# Designing a minibinder for a DUF5659 protein

An exposed phenylalanine sits on a helix of the target, a DUF5659 domain-containing protein from a spirochete endosymbiont of Olavius algarvensis. It shares the binding site with a proline, an arginine and a polar stretch near the start of the chain.

Target sequence: MEPIQTDSIQEHSIRTSDFYEAAYYLSEGIPPEEITCRHLNKNIICDFYFDPRQIGSHQFNYHSSQAIVNLLAFRRSYAEVLTCANQAKREYRKGQKSASYGE

Starting minibinder, 82 residues: NPGMTPEEAIEEAFREAREIVRAGLDLRDVRRLIAELARRAREAATEKERGEYIGFIMFLLSRLGPRDRRELFREAARLLAQ

Computed backbone of the complex, before any changes:
Amino acid sequence: MEPIQTDSIQEHSIRTSDFYEAAYYLSEGIPPEEITCRHLNKNIICDFYFDPRQIGSHQFNYHSSQAIVNLLAFRRSYAEVLTCANQAKREYRKGQKSASYGE
Amino acid sequence: NPGMTPEEAIEEAFREAREIVRAGLDLRDVRRLIAELARRAREAATEKERGEYIGFIMFLLSRLGPRDRRELFREAARLLAQ
């Protein structure tokens, strides 16, 4: 069963394709709600979606150069972001191949 | 507040932000809500409540094009610092 798009997580979430931004949130204990992929030229871009209520002031701090992180926590979170992104890209590529064969 | 709890006010504010997005991001509505959210953030009783109102400001800004986002981010920063 496909999710309901009009009330989807994407409609009421903050989106970012900046892996450092996503890693910052994850390092603060805020996991993404959803990860989706799209094509841009020959590259696949991953979008990470977060709940604005959980993010709180972290997004403002990130974009106003006020974010402060524990170095090791950030390092681990960035590795996890990359792992999640790679898995999402793999799933996206499989979907692209399936659609190509079906059409 | 016998009219609305802090949690109810936060939920209502988020609903208003989402409705502006669904309605097409009329910049007049965006500016008005950002100003109100910034005021609520300054007056919030807890850091958690303050953070949530700031998060809703950033939710609105994230839906704007780069030029409007930059302009209104500066405005939001000024309002939060009052």

The binder's first helix faces target Glu11, His12, Pro52 and Arg53, its third helix crosses the site, and its fourth covers that phenylalanine, target Phe60. All structures and binding outcomes here come from a prediction model, and none is measured. Each mutant is built on the running best, initially the starting design, and compared with it.

## 1. Ile10Val and Glu11Arg

Problem: In the binder's first helix, Ile10 grazes target Arg53 and Glu11 forms a salt bridge with it. What happens with Ile10Val and Glu11Arg?

Solution: The mutant comes out ahead in the prediction and becomes the running best. Both new residues only brush target Arg53, and the contacts do not explain the gain.

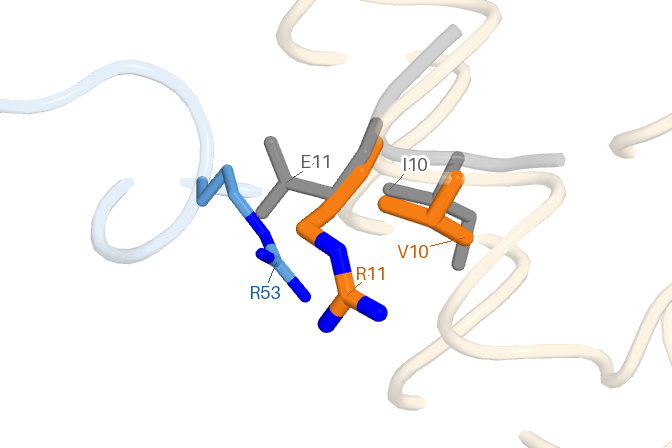
Glu11Arg and Ile10Val beside target Arg53, with old side chains gray, new ones orange and target residues blue. Only one of the repeated predictions is pictured each time, with dashes for its possible hydrogen bonds; some don't hold up in repeat predictions, and the text doesn't count them.

## 2. Arg18Asn and Glu52Lys

Problem: Binder Arg18 rests on target His12, while third-helix Glu52 lies along target Arg53 and pairs with its charge. How do Arg18Asn and Glu52Lys fare?

Solution: They come out far behind in the prediction. No reliable binding arrangement emerges. Lysine may repel target Arg53, and asparagine may be too short to reach the histidine.

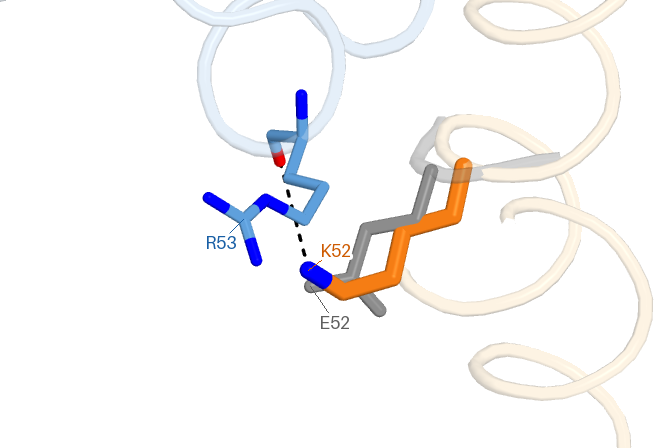
Glu52Lys beside target Arg53.

## 3. Ile54Gln and Met58Ala

Problem: On the binder's third helix, Ile54 contacts target Ser57 and Phe60, and Met58 contacts target Gln59 and Phe60. What follows from Ile54Gln and Met58Ala?

Solution: In the prediction, this mutant comes out far behind. Gln54 keeps the same partners, while Ala58 touches target Ile14 and Gln59. Target Phe60 loses binder residues 58 and 77 but gains binder Ile57. Poorer nonpolar cover for that ring probably outweighs the new contacts.

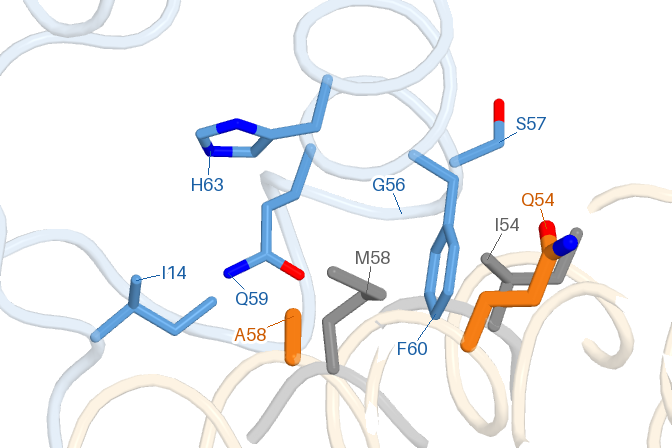
Met58Ala and Ile54Gln with target Ile14, Ser57, Gln59 and Phe60.

## 4. Met58Gln and Phe59Tyr

Problem: Binder Met58 meets target Gln59 and Phe60, and its neighbor Phe59 nestles against target His12, Ser13, Ile14 and Pro52. What do Met58Gln and Phe59Tyr do?

Solution: The pair comes out far behind in the prediction, and the binder's placement is uncertain. Both mutations add polar groups, which may be costly to bury without hydrogen-bond partners.

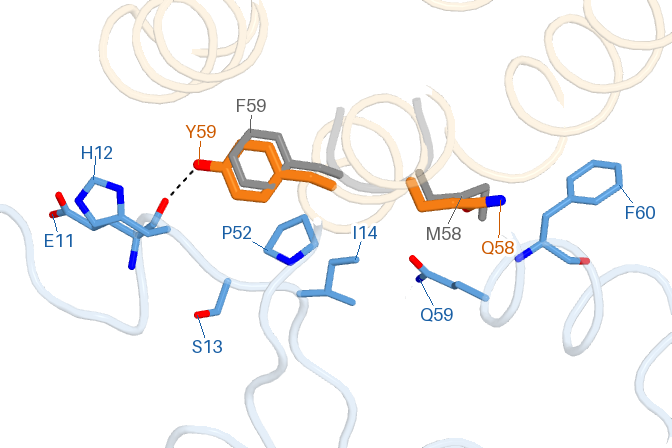
Phe59Tyr and Met58Gln with target His12, Pro52, Gln59 and Phe60.

## 5. Phe14Ile and Glu52Trp

Problem: Phe14, in the binder's first helix, lies against target His12 and Pro52, and binder Glu52 pairs with target Arg53. Where do Phe14Ile and Glu52Trp leave the design?

Solution: It comes out far behind in the prediction, without a dependable pose. Losing either the phenyl ring's fit or the salt bridge could be responsible.

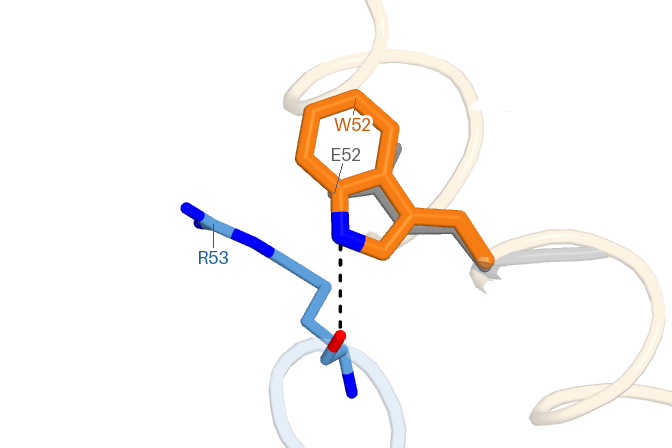
Glu52Trp beside target Arg53.

## 6. Phe14Tyr and Ile54Glu

Problem: Phe14Tyr adds a hydroxyl to the binder ring touching target His12 and Pro52. Ile54Glu puts an acid where isoleucine meets target Ser57 and Phe60. What is the result?

Solution: This mutant comes out far behind in the prediction and cannot be placed with confidence. A charge against target Phe60 is a plausible cause, though the hydroxyl may contribute.

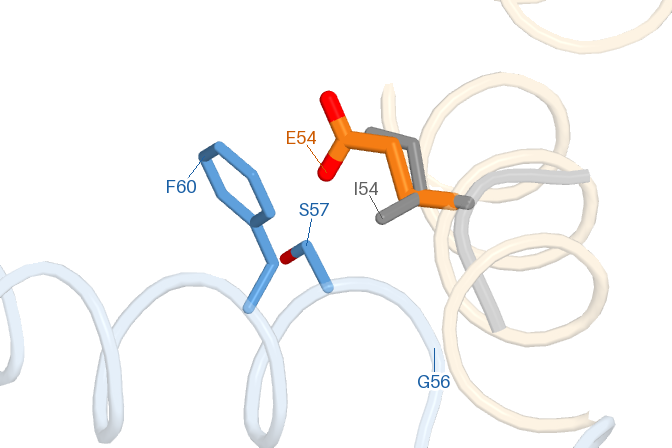
Ile54Glu with target Gly56, Ser57 and Phe60.

## 7. Phe14Met and Glu19Arg

Problem: Binder Phe14 touches target His12 and Pro52, whereas Glu19, on the same helix, has no lasting target partner. How do Phe14Met and Glu19Arg compare?

Solution: They come out behind in the prediction. Neither new residue holds a target contact, suggesting that flexible methionine cannot replace the flat ring.

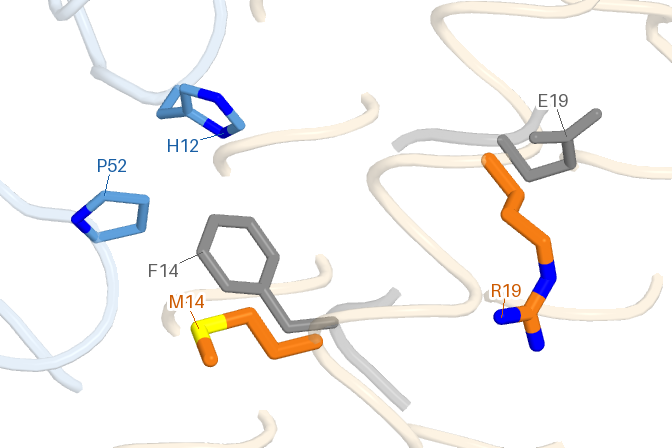
Phe14Met and Glu19Arg with target His12 and Pro52.

## 8. Lys48Arg and Phe73Leu

Problem: The binder's third-helix Lys48 sits near the like charge of target Arg53, and its fourth-helix Phe73 spans target Phe60, His63 and Ser64. What comes of Lys48Arg and Phe73Leu?

Solution: The prediction has this mutant coming out far behind. Arg48 makes no stable contact, and Leu73 reaches only target Phe60. The smaller footprint at binder position 73 is the likelier cause.

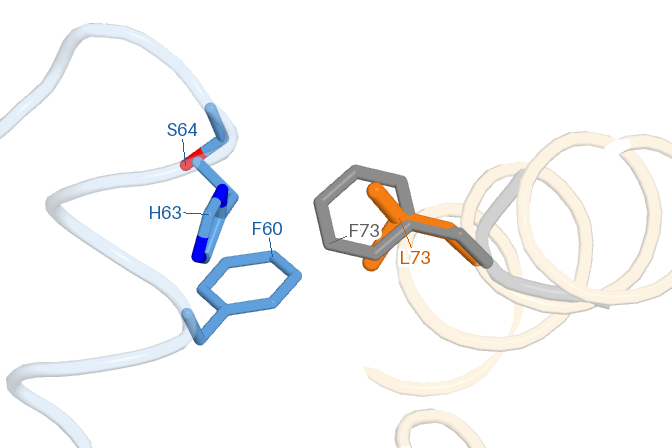
Phe73Leu with target Phe60, His63 and Ser64.

## 9. Arg11Asp and Phe56Ala

Problem: Binder Arg11 skims target Arg53, and third-helix Phe56 leans on it. What happens with Arg11Asp and Phe56Ala?

Solution: The mutant comes out ahead in the prediction, and both mutations join the running best. Asp11 forms a salt bridge with target Arg53, while Ala56 has no regular target partner. That arginine gains binder Phe14, loses its bridge to binder Glu7 and is no longer near binder Lys48. The acid and the freed space may together seat it better.

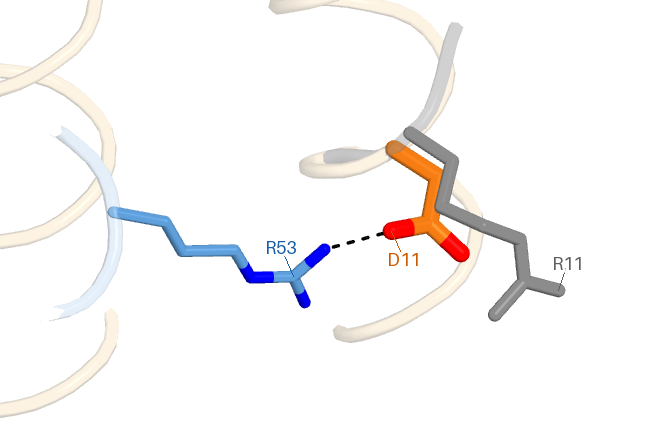
Arg11Asp beside target Arg53.

## 10. Gly51Leu and Phe59Val

Problem: In the binder's third helix, Gly51 lightly touches target Gly56 and Ser57, and Phe59 rests on target His12 and Pro52. How do Gly51Leu and Phe59Val fare?

Solution: They come out far behind in the prediction, with no trustworthy complex. Leucine may crowd a close approach, while valine may leave a gap where the ring sat.

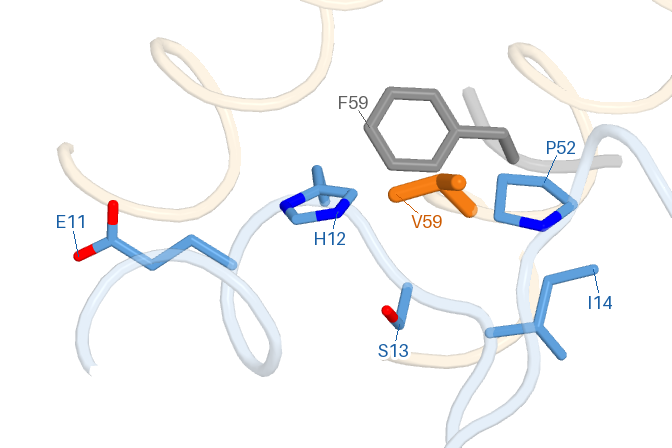
Phe59Val with target His12, Ser13, Ile14 and Pro52.

## 11. Glu19Arg and Leu25Ser

Problem: Neither binder Glu19, in the first helix, nor Leu25, in the following loop, consistently touches the target. What do Glu19Arg and Leu25Ser do?

Solution: Together they come out ahead in the prediction and are carried forward. Neither new residue holds a target contact, so the interface offers no explanation. Since Glu19Arg also appears in mutant 7, Phe14Met looks the likelier cause of that setback.

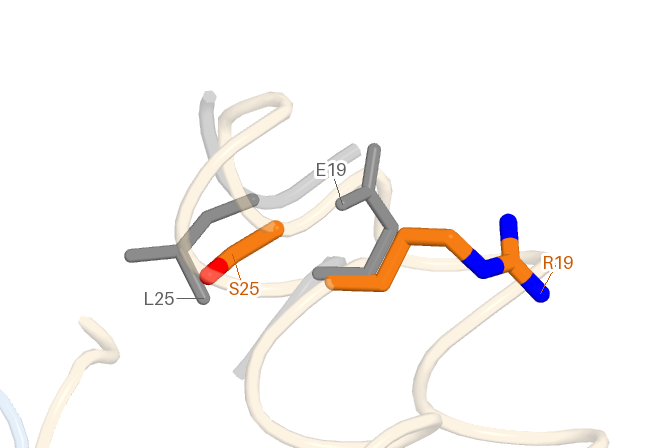
Glu19Arg and Leu25Ser, with no target residue near enough to draw.

## 12. Val10Trp and Arg63Gln

Problem: Binder Val10 now sits against target Arg53, and third-helix Arg63 hydrogen-bonds to the backbone of target Gln10, Glu11 and Ser13. What follows from Val10Trp and Arg63Gln?

Solution: In the prediction, the pair comes out far behind. Gln63 merely grazes target Glu11, and Trp10 contacts target Pro52 and Arg53. That arginine regains binder Glu7 but loses binder Asp11 and Phe14, and binder Arg18 leaves target His12. Both the missing backbone bonds and tryptophan's bulk may matter.

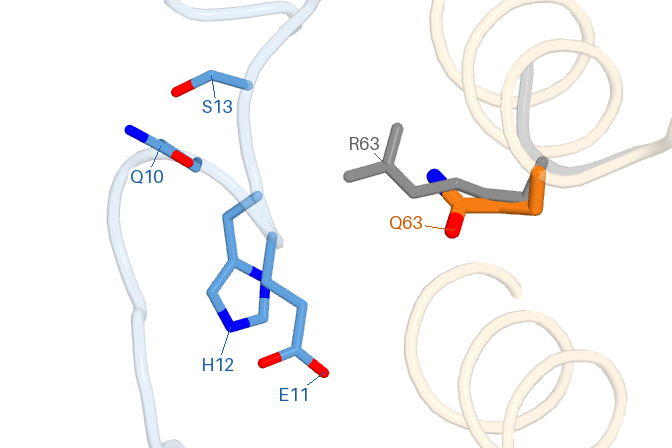
Arg63Gln with target Gln10, Glu11, His12 and Ser13.

## 13. Asp11Arg and Phe14Leu

Problem: Binder Asp11 pairs with target Arg53, and binder Phe14 now covers target Pro52 and Arg53. Where do Asp11Arg and Phe14Leu lead?

Solution: The mutant comes out far behind in the prediction, its pose unresolved. Charge repulsion may contribute, but an earlier running best carries binder Arg11, so suspicion falls more on the lost ring.

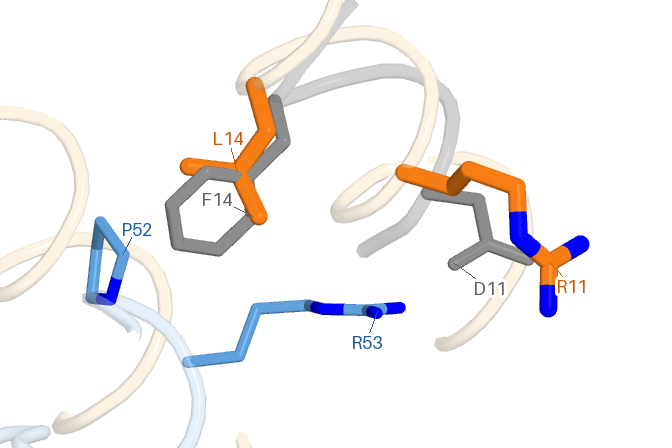
Phe14Leu and Asp11Arg with target Pro52 and Arg53.

## 14. Asp11Glu and Phe73Ile

Problem: Asp11Glu lengthens the binder acid paired with target Arg53, and Phe73Ile replaces the ring lying across target Phe60, His63 and Ser64. What is the effect?

Solution: This design comes out far behind in the prediction. Binder Glu11 keeps the salt bridge, but Ile73 hardly reaches target Phe60. Binder Lys48 again nears target Arg53, and binder Phe59 picks up target Ile14. As in mutant 8, lost aromatic packing is the probable cost.

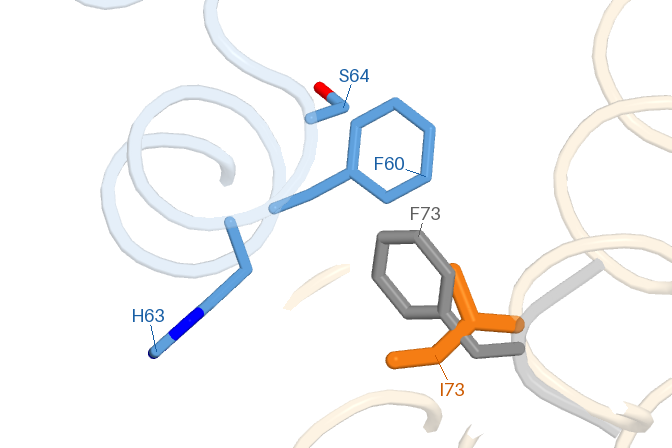
Phe73Ile with target Phe60, His63 and Ser64.

## 15. Phe14Tyr and Leu80Glu

Problem: Binder Phe14 contacts target Pro52 and Arg53, and fourth-helix Leu80 contacts target Phe60. How do Phe14Tyr and Leu80Glu compare?

Solution: They come out far behind in the prediction. Tyr14 keeps both partners, whereas Glu80 loses hold of the target. This points to the missing leucine beside target Phe60, without clearing tyrosine.

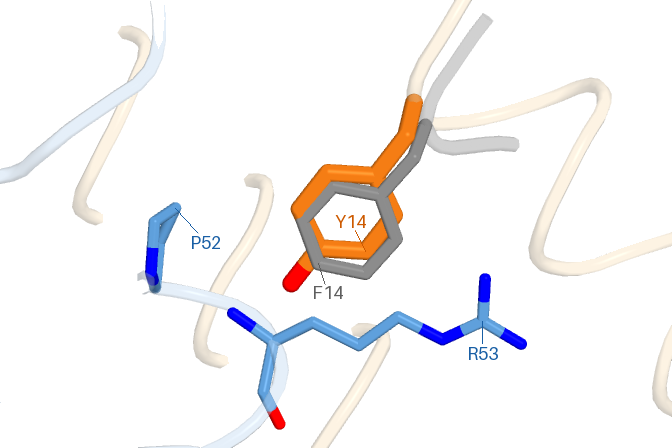
Phe14Tyr with target Pro52 and Arg53.

## 16. Phe14Val and Arg18Glu

Problem: Phe14Val shrinks the binder residue on target Pro52 and Arg53, and Arg18Glu reverses the charge of the one on target His12. What happens?

Solution: The prediction has the mutant coming out far behind, with no convincing placement. Both side chains are shorter, so the first helix may lose much of its packing surface.

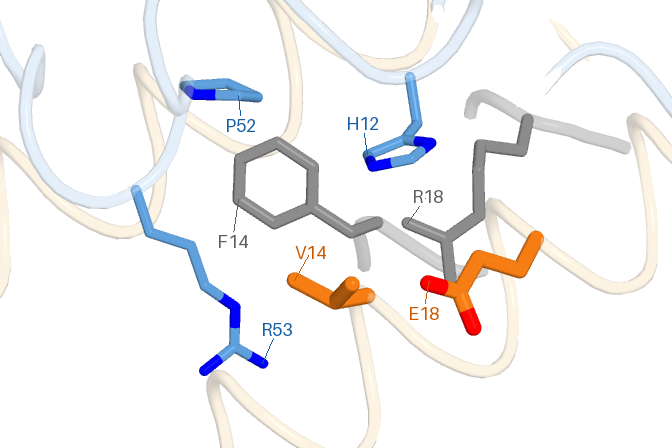
Phe14Val and Arg18Glu with target His12, Pro52 and Arg53.

## What this target wants

The overall best is mutant 11, which comes out far ahead of the start in the prediction and has a confidently modelled interface. Its net mutations are Ile10Val, Glu11Asp, Glu19Arg, Leu25Ser and Phe56Ala.

Final sequence: NPGMTPEEAVDEAFREARRIVRAGSDLRDVRRLIAELARRAREAATEKERGEYIGAIMFLLSRLGPRDRRELFREAARLLAQ

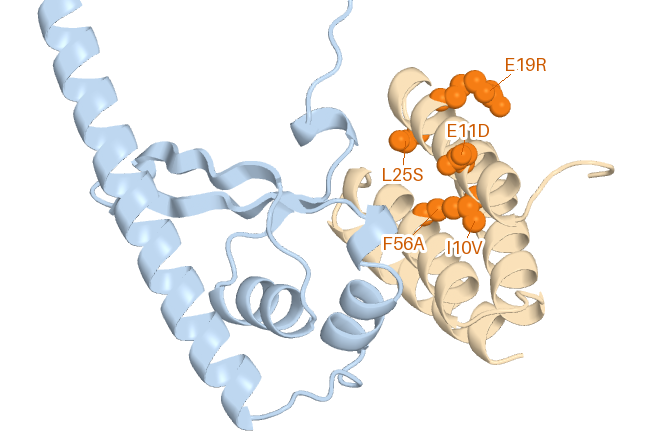
The final complex, with the target pale blue, the binder pale orange and side chains that differ from the start as orange spheres.

Because the mutations come in pairs, preferences at single positions are inferences. Around target Phe60, the predictions favor nonpolar cover from binder Ile54, Met58, Ala77 and Leu80, with Phe73 extending to target His63 and Ser64. Around target Pro52, they favor phenylalanine at binder positions 14 and 59.

Along the target's polar stretch, the favored design uses long arginines: binder Arg63 bonds to the backbone, Arg18 rests on target His12, and Arg22 pairs with target Asp7 and Glu11. Target Arg53 is met by the binder acids Glu52 and Asp11, although position 11 can tolerate arginine in some settings.

The predictions argue against trading binder Phe14, Phe59 or Phe73 for nonaromatic side chains, shortening binder Arg18 or Arg63, removing the acid at binder position 52, or placing polar groups against target Phe60.